# Mutating a minibinder against a HicB antitoxin

The starting design was a 65-residue minibinder, built mostly of strands with a short helix. It lay against a HicB family antitoxin from a bacterial type II toxin-antitoxin system.

Target sequence: MEHTNLHRYSRHVYFDEEDGGFVALCTEFPHLSAFGATREAALDELEVVLGGAVEVFREEGWPLPEPATAPEPEALPSGKFQVRLPRSLHGQLTARAKQEGVSQNTLVIALVAAGLAGHPTHPAESGVVSTGR

Starting binder: PRYRIIAERLDTEYGTIYRLYVYDEDDPDPYIIAFLSSSDAKRGKFRVYDENGELLVKSKKVEFR

A model of the two together, with the target as the first chain:
Amino acid sequence: MEHTNLHRYSRHVYFDEEDGGFVALCTEFPHLSAFGATREAALDELEVVLGGAVEVFREEGWPLPEPATAPEPEALPSGKFQVRLPRSLHGQLTARAKQEGVSQNTLVIALVAAGLAGHPTHPAESGVVSTGR
Amino acid sequence: PRYRIIAERLDTEYGTIYRLYVYDEDDPDPYIIAFLSSSDAKRGKFRVYDENGELLVKSKKVEFR
């Protein structure tokens, strides 16, 4: 069995006030978690879960993340993220995009921009707008 | 919360870990597959974050295989 060089992946440790201990994370593998009473214990747990996860990635044929080279000191968000929509809402979005002759991406951008420009953060108050009458 | 979690114990060359399948209610495919240390699983204190870094699941009784 070939050993992957795990030293190239990042480690991030912080104190969690709620649980009274240390959480260790790996930036390249966002769905790993490890916890310990000390920084060292949390990092030891992370090494186990990271190594095991890499083993699983190989078995499943999933591509391994690229190791981070250096943190970027000043970065805007990438502009990319994923949203899970209820299936009915996704269907409405698809239909409206087709009706308007634009991509779903274009429509989402327009809707988000409109919402940020004037929409309050309390959707219950916008219910008056939906009734109009 | 609307998420269901099923956990699977894995014995790896690095030690025992737990693979969690996080399902969005009625979706037959897992939304997220996460990995926890044995310590987190035993204590029942764990967190699963989505791809945007938002907390999905925290400290929940799960079924282990």
């Amino acid at each position: 069995m070939e050993h992957t060089n795990l030293h190239r992946y990042s480690r991030h440790v912080y104190f969690d006030e709620e649980d009274g201990g240390f959480v260790a994370l790996c930036t390249e593998f966002p769905h790993l978690s490890a916890f310990g009473a000390t920084r060292e214990a949390a990092l030891d747990e992370l090494e186990v879960v990271l190594g095991g996860a890499v083993e699983v990635f190989r078995e499943e044929g999933w591509p391994l993340p690229e190791p981070a080279t250096a943190p970027e000191p000043e970065a805007l968000p990438s502009g990319k993220f994923q949203v899970r929509l209820p299936r009915s809402l996704h269907g409405q979005l698809t239909a409206r995009a087709k009706q308007e002759g634009v991509s779903q991406n274009t429509l989402v951008i327009a809707l988000v921009a409109a919402g940020l420009a004037g929409h309050p953060t309390h959707p219950a108050e916008s219910g008056v707008v939906s009734t109009g009458r | 919360p609307r998420y269901r979690i099923i956990a699977e114990r894995l014995d790896t060359e690095y030690g025992t870990i737990y693979r969690l399948y996080v399902y969005d209610e009625d979706d037959p495919d897992p939304y997220i597959i996460a990995f926890l240390s044995s310590s987190d699983a035993k204590r029942g204190k764990f967190r699963v974050y989505d791809e945007n870094g938002e907390l999905l699941v925290k400290s929940k009784k799960v079924e282990f295989r």

All structures and outcomes here were computed rather than measured, with binding changes reflecting how a structure prediction model rated each variant's interface.

The binder's Phe35, on strand 3, made backbone hydrogen bonds to target His31 and Ser33 and set its ring among target Leu32, Ala53, Val56 and Phe57. Binder Thr12, Tyr14 and Ile17 lay along the target helix that runs from Glu45 to Glu60. Binder Arg19 paired with target Glu60, while binder Arg47 and Lys58 met an acidic patch formed by target Asp16, Glu18 and Asp19.

Each trial mutated the current lead, initially this design, and its mutations were kept only if the prediction improved.

## Trial 1: F35L+Y49N

Binder Phe35 occupied the hydrophobic pocket, and Tyr49, on strand 4, hydrogen-bonded through its backbone to target His31. With leucine and asparagine in their places, predicted affinity fell. Leu35 kept its backbone bonds but no longer reached target Phe57, Asn49 only grazed target Leu25 and Cys26, and the binder shifted. Either loss of an aromatic ring could have loosened the fit.

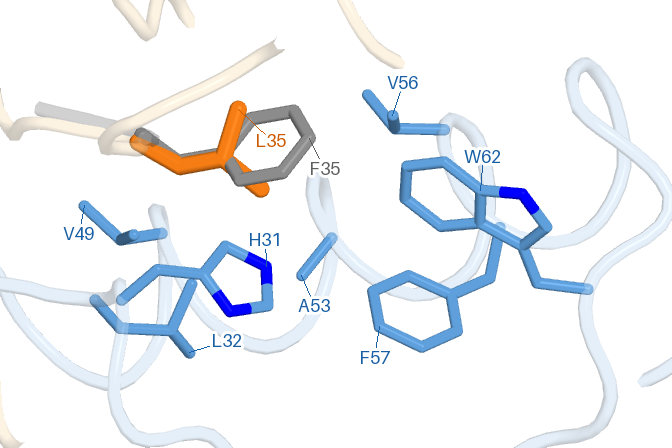
F35L near target Leu32, Val56 and Phe57, with the old side chain gray, the new one orange and target residues blue. Throughout, dashed lines are the polar contacts of just the one model drawn; a bond that most other predictions lack is treated as absent in the text.

## Trial 2: R19H+D24L

Both sites lay on binder strand 2, where Arg19 formed a salt bridge with target Glu60 and Asp24 had no consistent partner. The pair was predicted to be severely damaging. The variant could not be placed reliably on the target. Histidine is shorter than arginine and mostly neutral, so it probably could not sustain the bridge, although D24L may also have contributed.

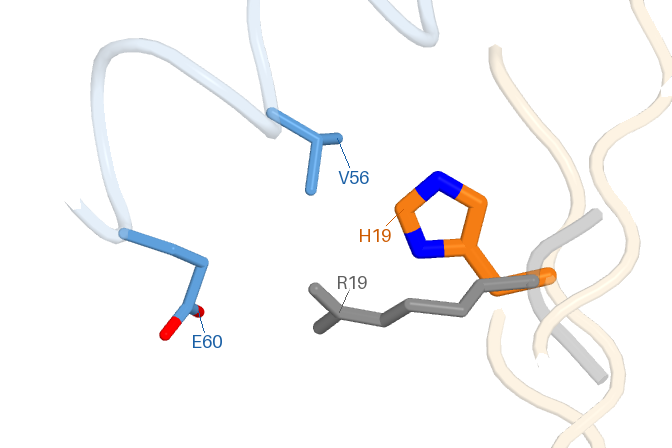
R19H, laid onto the earlier design's pose, with target Val56 and Glu60.

## Trial 3: F35L+K45R

The substitution of binder Phe35 in the pocket was now combined with one at Lys45, a loop residue that brushed target Asp19. Predicted affinity dropped. Arg45 made a salt bridge with Asp19, but Leu35 again missed target Phe57, and the shifted binder lost its Ile33 contact with target Trp62. The same losses in both F35L variants suggested that leucine underfilled the pocket.

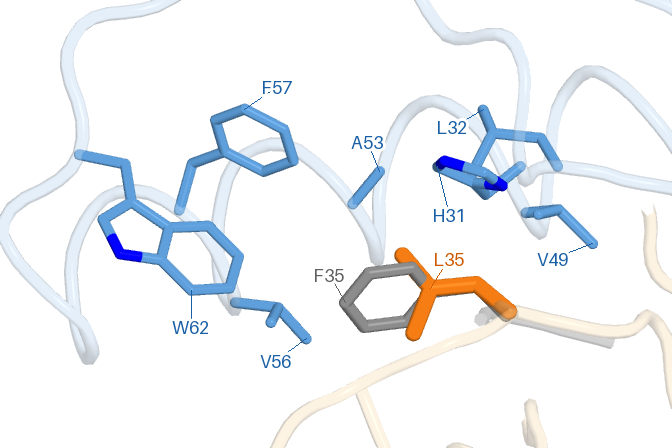
F35L among target Leu32, Ala53, Val56 and Phe57.

## Trial 4: A34G+R47P

Binder Ala34, on strand 3, rested against target His31, while Arg47, on strand 4, bridged to target Asp16, Glu18 and Asp19. Exchanging them for glycine and proline was predicted to be damaging. Gly34 hardly met His31, Pro47 held no lasting contact, and the binder moved. Removing the positive charge likely hurt, and both new residues also tend to destabilize strands.

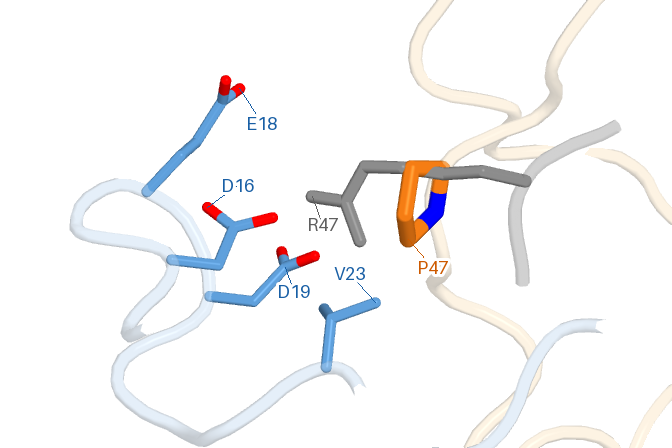
R47P beside target Asp16, Glu18, Asp19 and Val23.

## Trial 5: I32L+S38E

Ile32, on binder strand 3, leaned on target His31, and Ser38, in the binder's helix, only skimmed target Glu45. Predicted affinity was essentially unchanged. Leu32 preserved the His31 contact, as might be expected of a similarly sized hydrophobic residue. Glu38 found no regular partner, which may explain why an extra acid near Glu45 carried no evident cost.

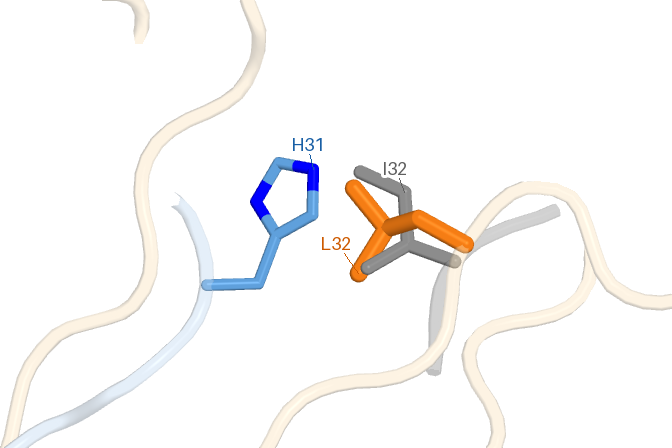
I32L next to target His31.

## Trial 6: P1R+D40E

The binder's terminal Pro1 had no persistent target contact. Its helical Asp40 lay against target Ala34 and Phe35, hydrogen-bonding to the latter's backbone. These mutations were predicted to be tolerated, with no real gain. Arg1 remained unengaged, while the longer Glu40 hydrogen-bonded to target Ser33 and the Ala34 backbone, apparently trading one polar arrangement for an equivalent one.

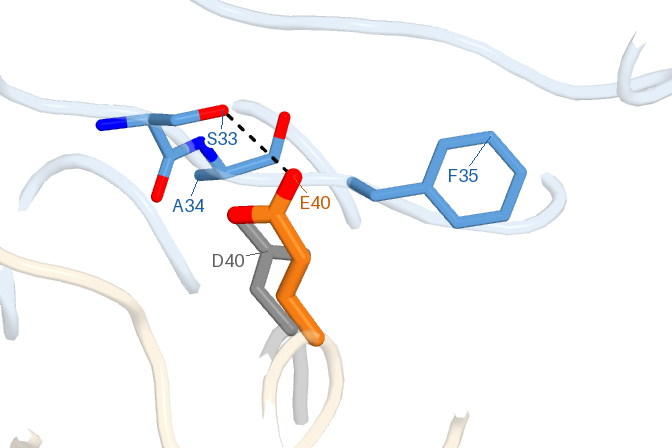
D40E with target Ser33, Ala34 and Phe35.

## Trial 7: E51K+K58A

Binder Glu51 sat in a loop without a stable partner, and Lys58, on strand 5, paired with target Glu18. Here predicted affinity declined. Lys51 came only lightly against target Thr27 and Pro30, and Ala58 lost the salt bridge. The binder also moved, separating its Arg19 from target Glu60. Weaker attraction to the acidic patch was a plausible cause, though the charge reversal at 51 could have mattered too.

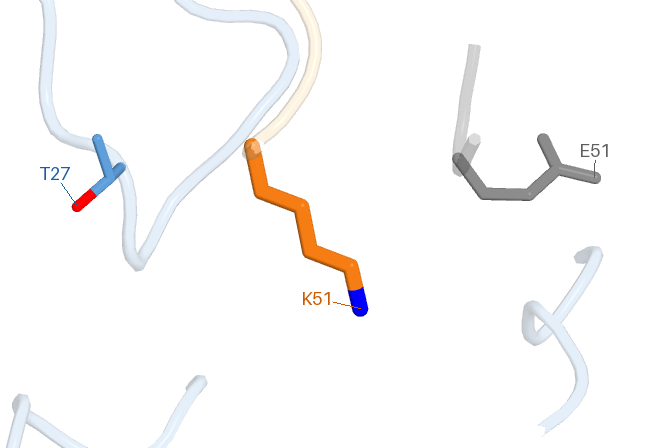
E51K near target Thr27, with the old binder laid onto the new pose.

## Trial 8: G15Y+S37H

Gly15, on binder strand 2, just reached target Val48. Binder Ser37, in the loop after strand 3, hydrogen-bonded to target Glu45 and, backbone to backbone, to target Ser33. Predicted affinity fell steeply, and no dependable binding arrangement emerged. Both mutations put rings where small residues had approached the target, so crowding was a reasonable explanation.

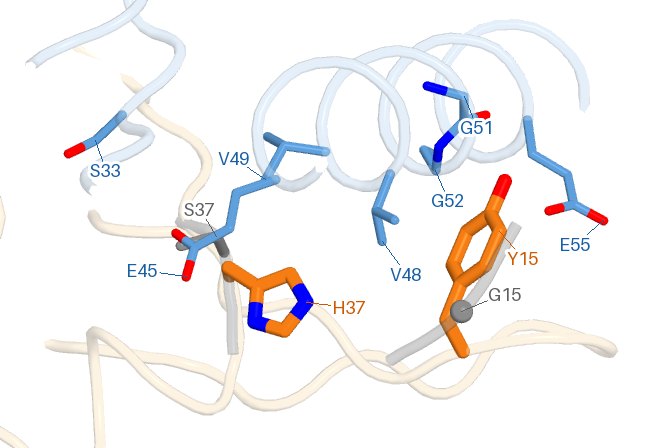
S37H and G15Y with target Ser33, Glu45, Val48 and Gly52.

## Trial 9: L36I+S39R

Binder Leu36, at the end of strand 3, had marginal contact with target Ser33 and Val49, as did the helical Ser39 with target Glu45. The combination was predicted to be advantageous and became the current lead. Ile36 stayed peripheral, but Arg39 lay against Glu45, a complementary charge.

Elsewhere, binder Lys45 gained a bridge to target Asp19, and binder Arg47 reached target Val23 and Ser33 while releasing Glu18. Binder Phe35 lost its backbone bond to Ser33. The benefit may have come from this wider rearrangement.

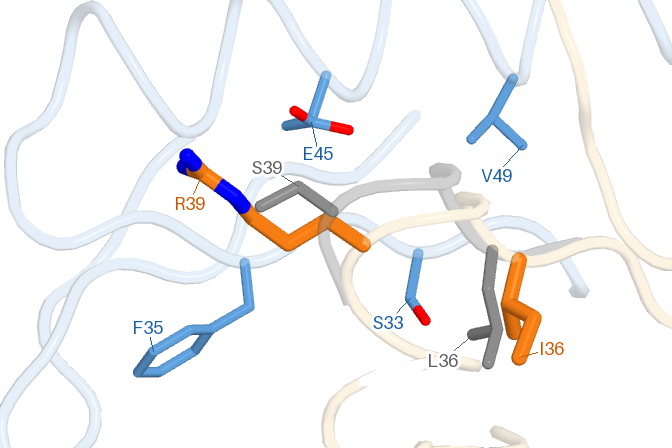
S39R and L36I with target Ser33, Phe35, Glu45 and Val49.

## Trial 10: I36N+R47E

In the current lead, Ile36 grazed target Ser33 and Val49, while Arg47 bridged to target Asp16 and Asp19 and touched Val23 and Ser33. The mutations were predicted to be highly damaging. The model found no convincing placement for the binder. Glutamate at 47 would face acidic residues, making repulsion the likeliest reason, although Asn36 was not tested alone.

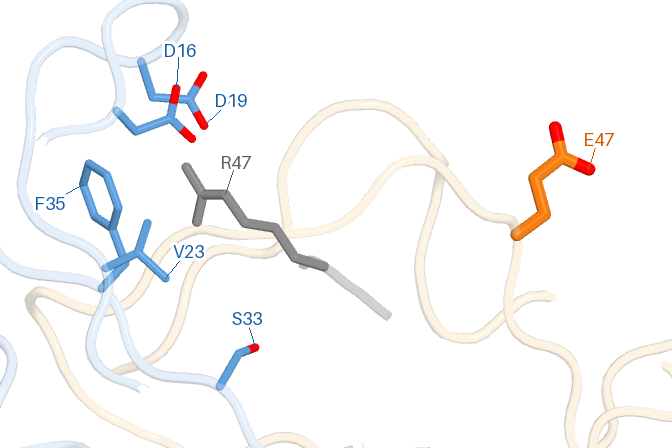
R47E, laid onto the earlier design's pose, facing target Asp16, Asp19 and Val23.

## Trial 11: R19K+I32G

Binder Arg19 still paired with target Glu60, and binder Ile32 still met target His31. With lysine and glycine substituted, predicted affinity dropped sharply. Lys19 lay against target Trp62 instead of forming the bridge, Gly32 lost His31, and binder Ile33 and Ala34 lost their contacts too. Positive charge alone may not have replaced arginine's reach, and glycine may have loosened strand 3.

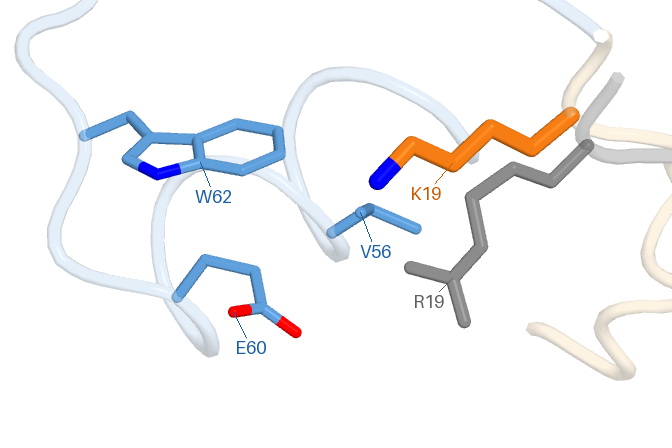
R19K near target Val56, Glu60 and Trp62.

## Trial 12: R2T+Y49F

Arg2, near the binder's N terminus, had no regular partner. Binder Tyr49 touched target Leu25 and hydrogen-bonded to target Tyr14 and, through its backbone, to target His31. Predicted affinity rose, and both mutations joined the current lead.

Phe49 kept the Leu25 and His31 interactions and added contact with target Ser33, while binder Asn52 gained a bond to the backbone of target Gln82. Since Thr2 stayed unengaged, a better-seated ring was the likelier explanation, despite the lost hydroxyl bond.

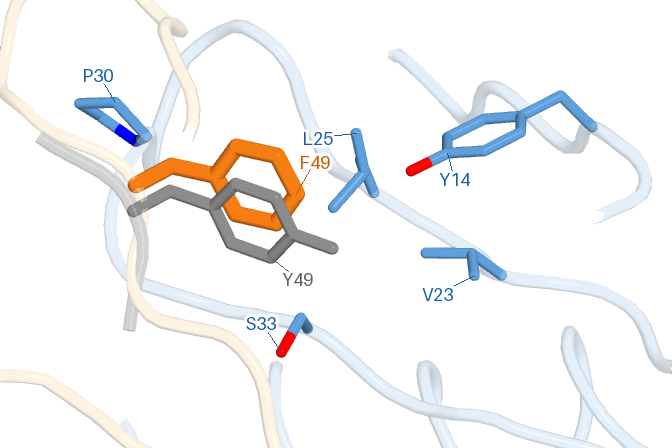
Y49F among target Tyr14, Val23, Leu25, Pro30 and Ser33.

## Trial 13: I32Y+D50N

Binder Ile32 rested on target His31, and the loop residue Asp50 lightly touched target Pro30 and His31. A large fall in predicted affinity followed. Tyr32 still met His31, but Asn50 brushed only Pro30. Binder Ala34 and Phe49 lost their His31 interactions, and binder Ile33 left target Trp62. The bulkier ring may have disturbed this region, or Asp50's charge may have supported its loop.

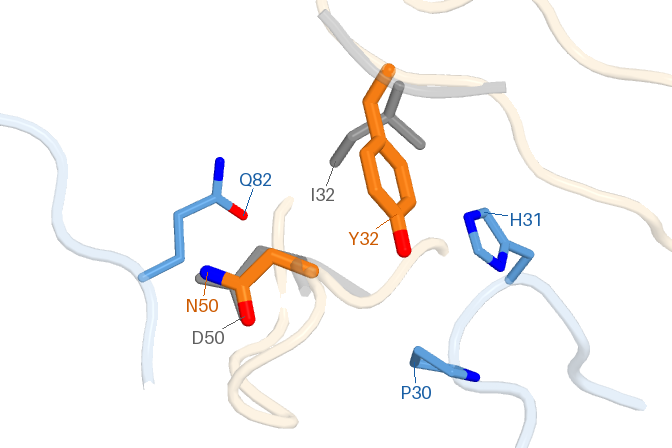
I32Y and D50N around target Pro30, His31 and Gln82.

## Trial 14: D40V+E51S

By now binder Asp40 only skirted target Ser33, Ala34 and Phe35, and binder Glu51 sat loosely by target Pro30, His31, Gln82 and Arg84. Replacing both acids was predicted to be very damaging. Val40 just reached target Phe35, Ser51 disengaged, and the binder shifted, parting its Tyr31 from target Arg84. Such faint original contacts did not readily explain so large an effect.

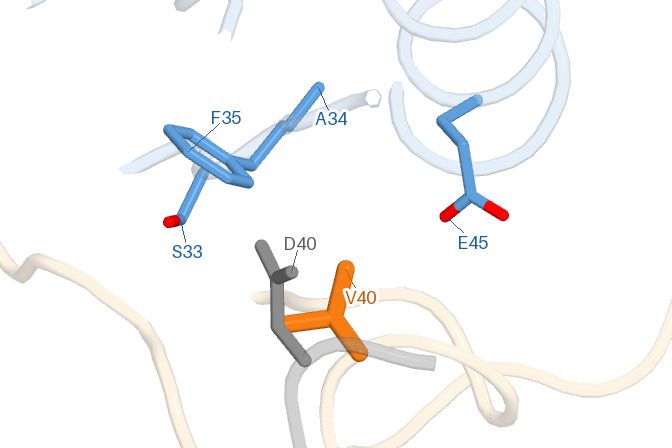
D40V beside target Ser33, Ala34, Phe35 and Glu45.

## Trial 15: I36G+R39S

Binder Ile36 remained on the fringe of target Ser33 and Val49, and binder Arg39 formed a salt bridge with target Glu45. Introducing glycine and restoring serine raised predicted affinity, making this variant the current lead.

Gly36 stayed marginal, while Ser39 touched Glu45 and hydrogen-bonded to the backbone of target Phe35. Binder Ser37 gained contact with target Ala34, and binder Arg47 with target Phe35. The smaller residues may have let this segment settle closer, outweighing the lost bridge.

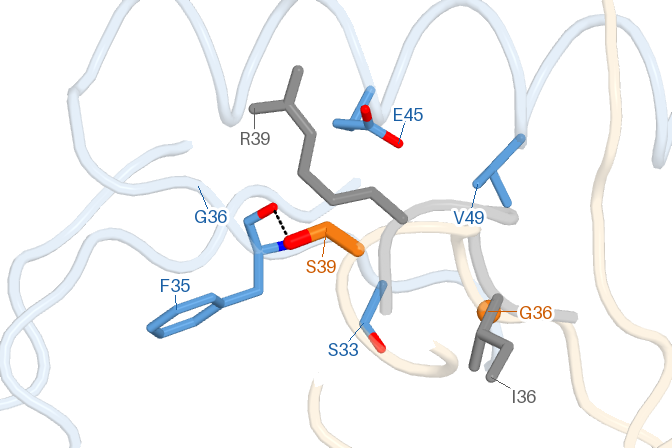
R39S and I36G with target Ser33, Phe35, Glu45 and Val49.

## Trial 16: S39E+D40E

In the binder's helix, Ser39 contacted target Glu45 and the Phe35 backbone, while Asp40 lightly met target Ser33, Ala34 and Phe35. Two glutamates were predicted to be tolerated, leaving the current lead in place. Glu39 stayed against Glu45 but lost the backbone bond. Glu40 hydrogen-bonded to Ser33 and sat more firmly on target Ala34 and Phe35, perhaps offsetting that loss.

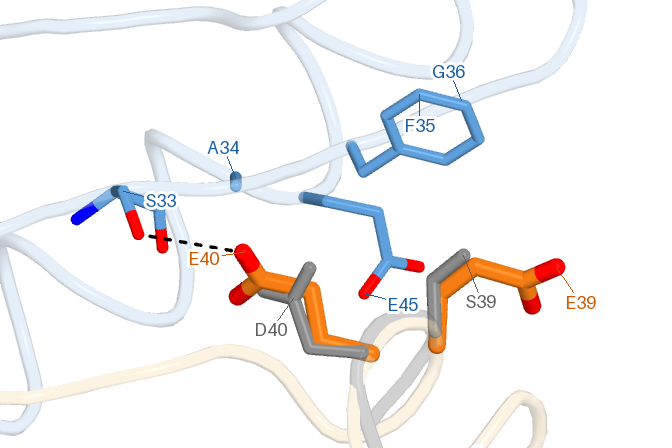
D40E and S39E with target Ser33, Ala34, Phe35 and Glu45.

## What this target wants from a binder

The best design came from trial 15 and differed from the start by R2T+L36G+Y49F. Its predicted affinity was far higher, and its interface was confidently modelled.

Final binder: PTYRIIAERLDTEYGTIYRLYVYDEDDPDPYIIAFGSSSDAKRGKFRVFDENGELLVKSKKVEFR

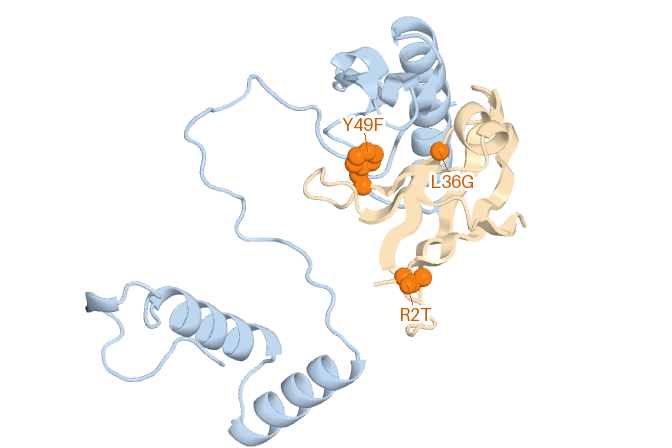
The final complex, target pale blue and binder pale orange, with side chains that differ from the start as orange spheres.

Because mutations came in pairs, preferences at single positions remained inferences. The predictions favored a hydrophobic center, with binder Phe35 reaching target Phe57, Phe49 against target Leu25, and isoleucine or leucine at 32 beside target His31. Binder Ile17 and Ile33 extended that surface to target Val48, Val49 and Trp62.

Around it, they favored binder Arg19 opposite target Glu60, and Arg47 and Lys58 facing the acidic patch, joined there by Arg43 and Lys45. The final model also placed binder Tyr3, Asp24 and Tyr31 against target Arg84. Small residues suited binder positions 15, 36 and 37, either acid suited 40, and 39 accepted serine, arginine or glutamate.

The predictions argued against shrinking binder Phe35, removing or reversing the basic charges, putting glycine or tyrosine at 32, and crowding 15 and 37 with rings. Variants that gave up the acids at 40, 50 or 51 also fared worse, however light those residues' contacts appeared.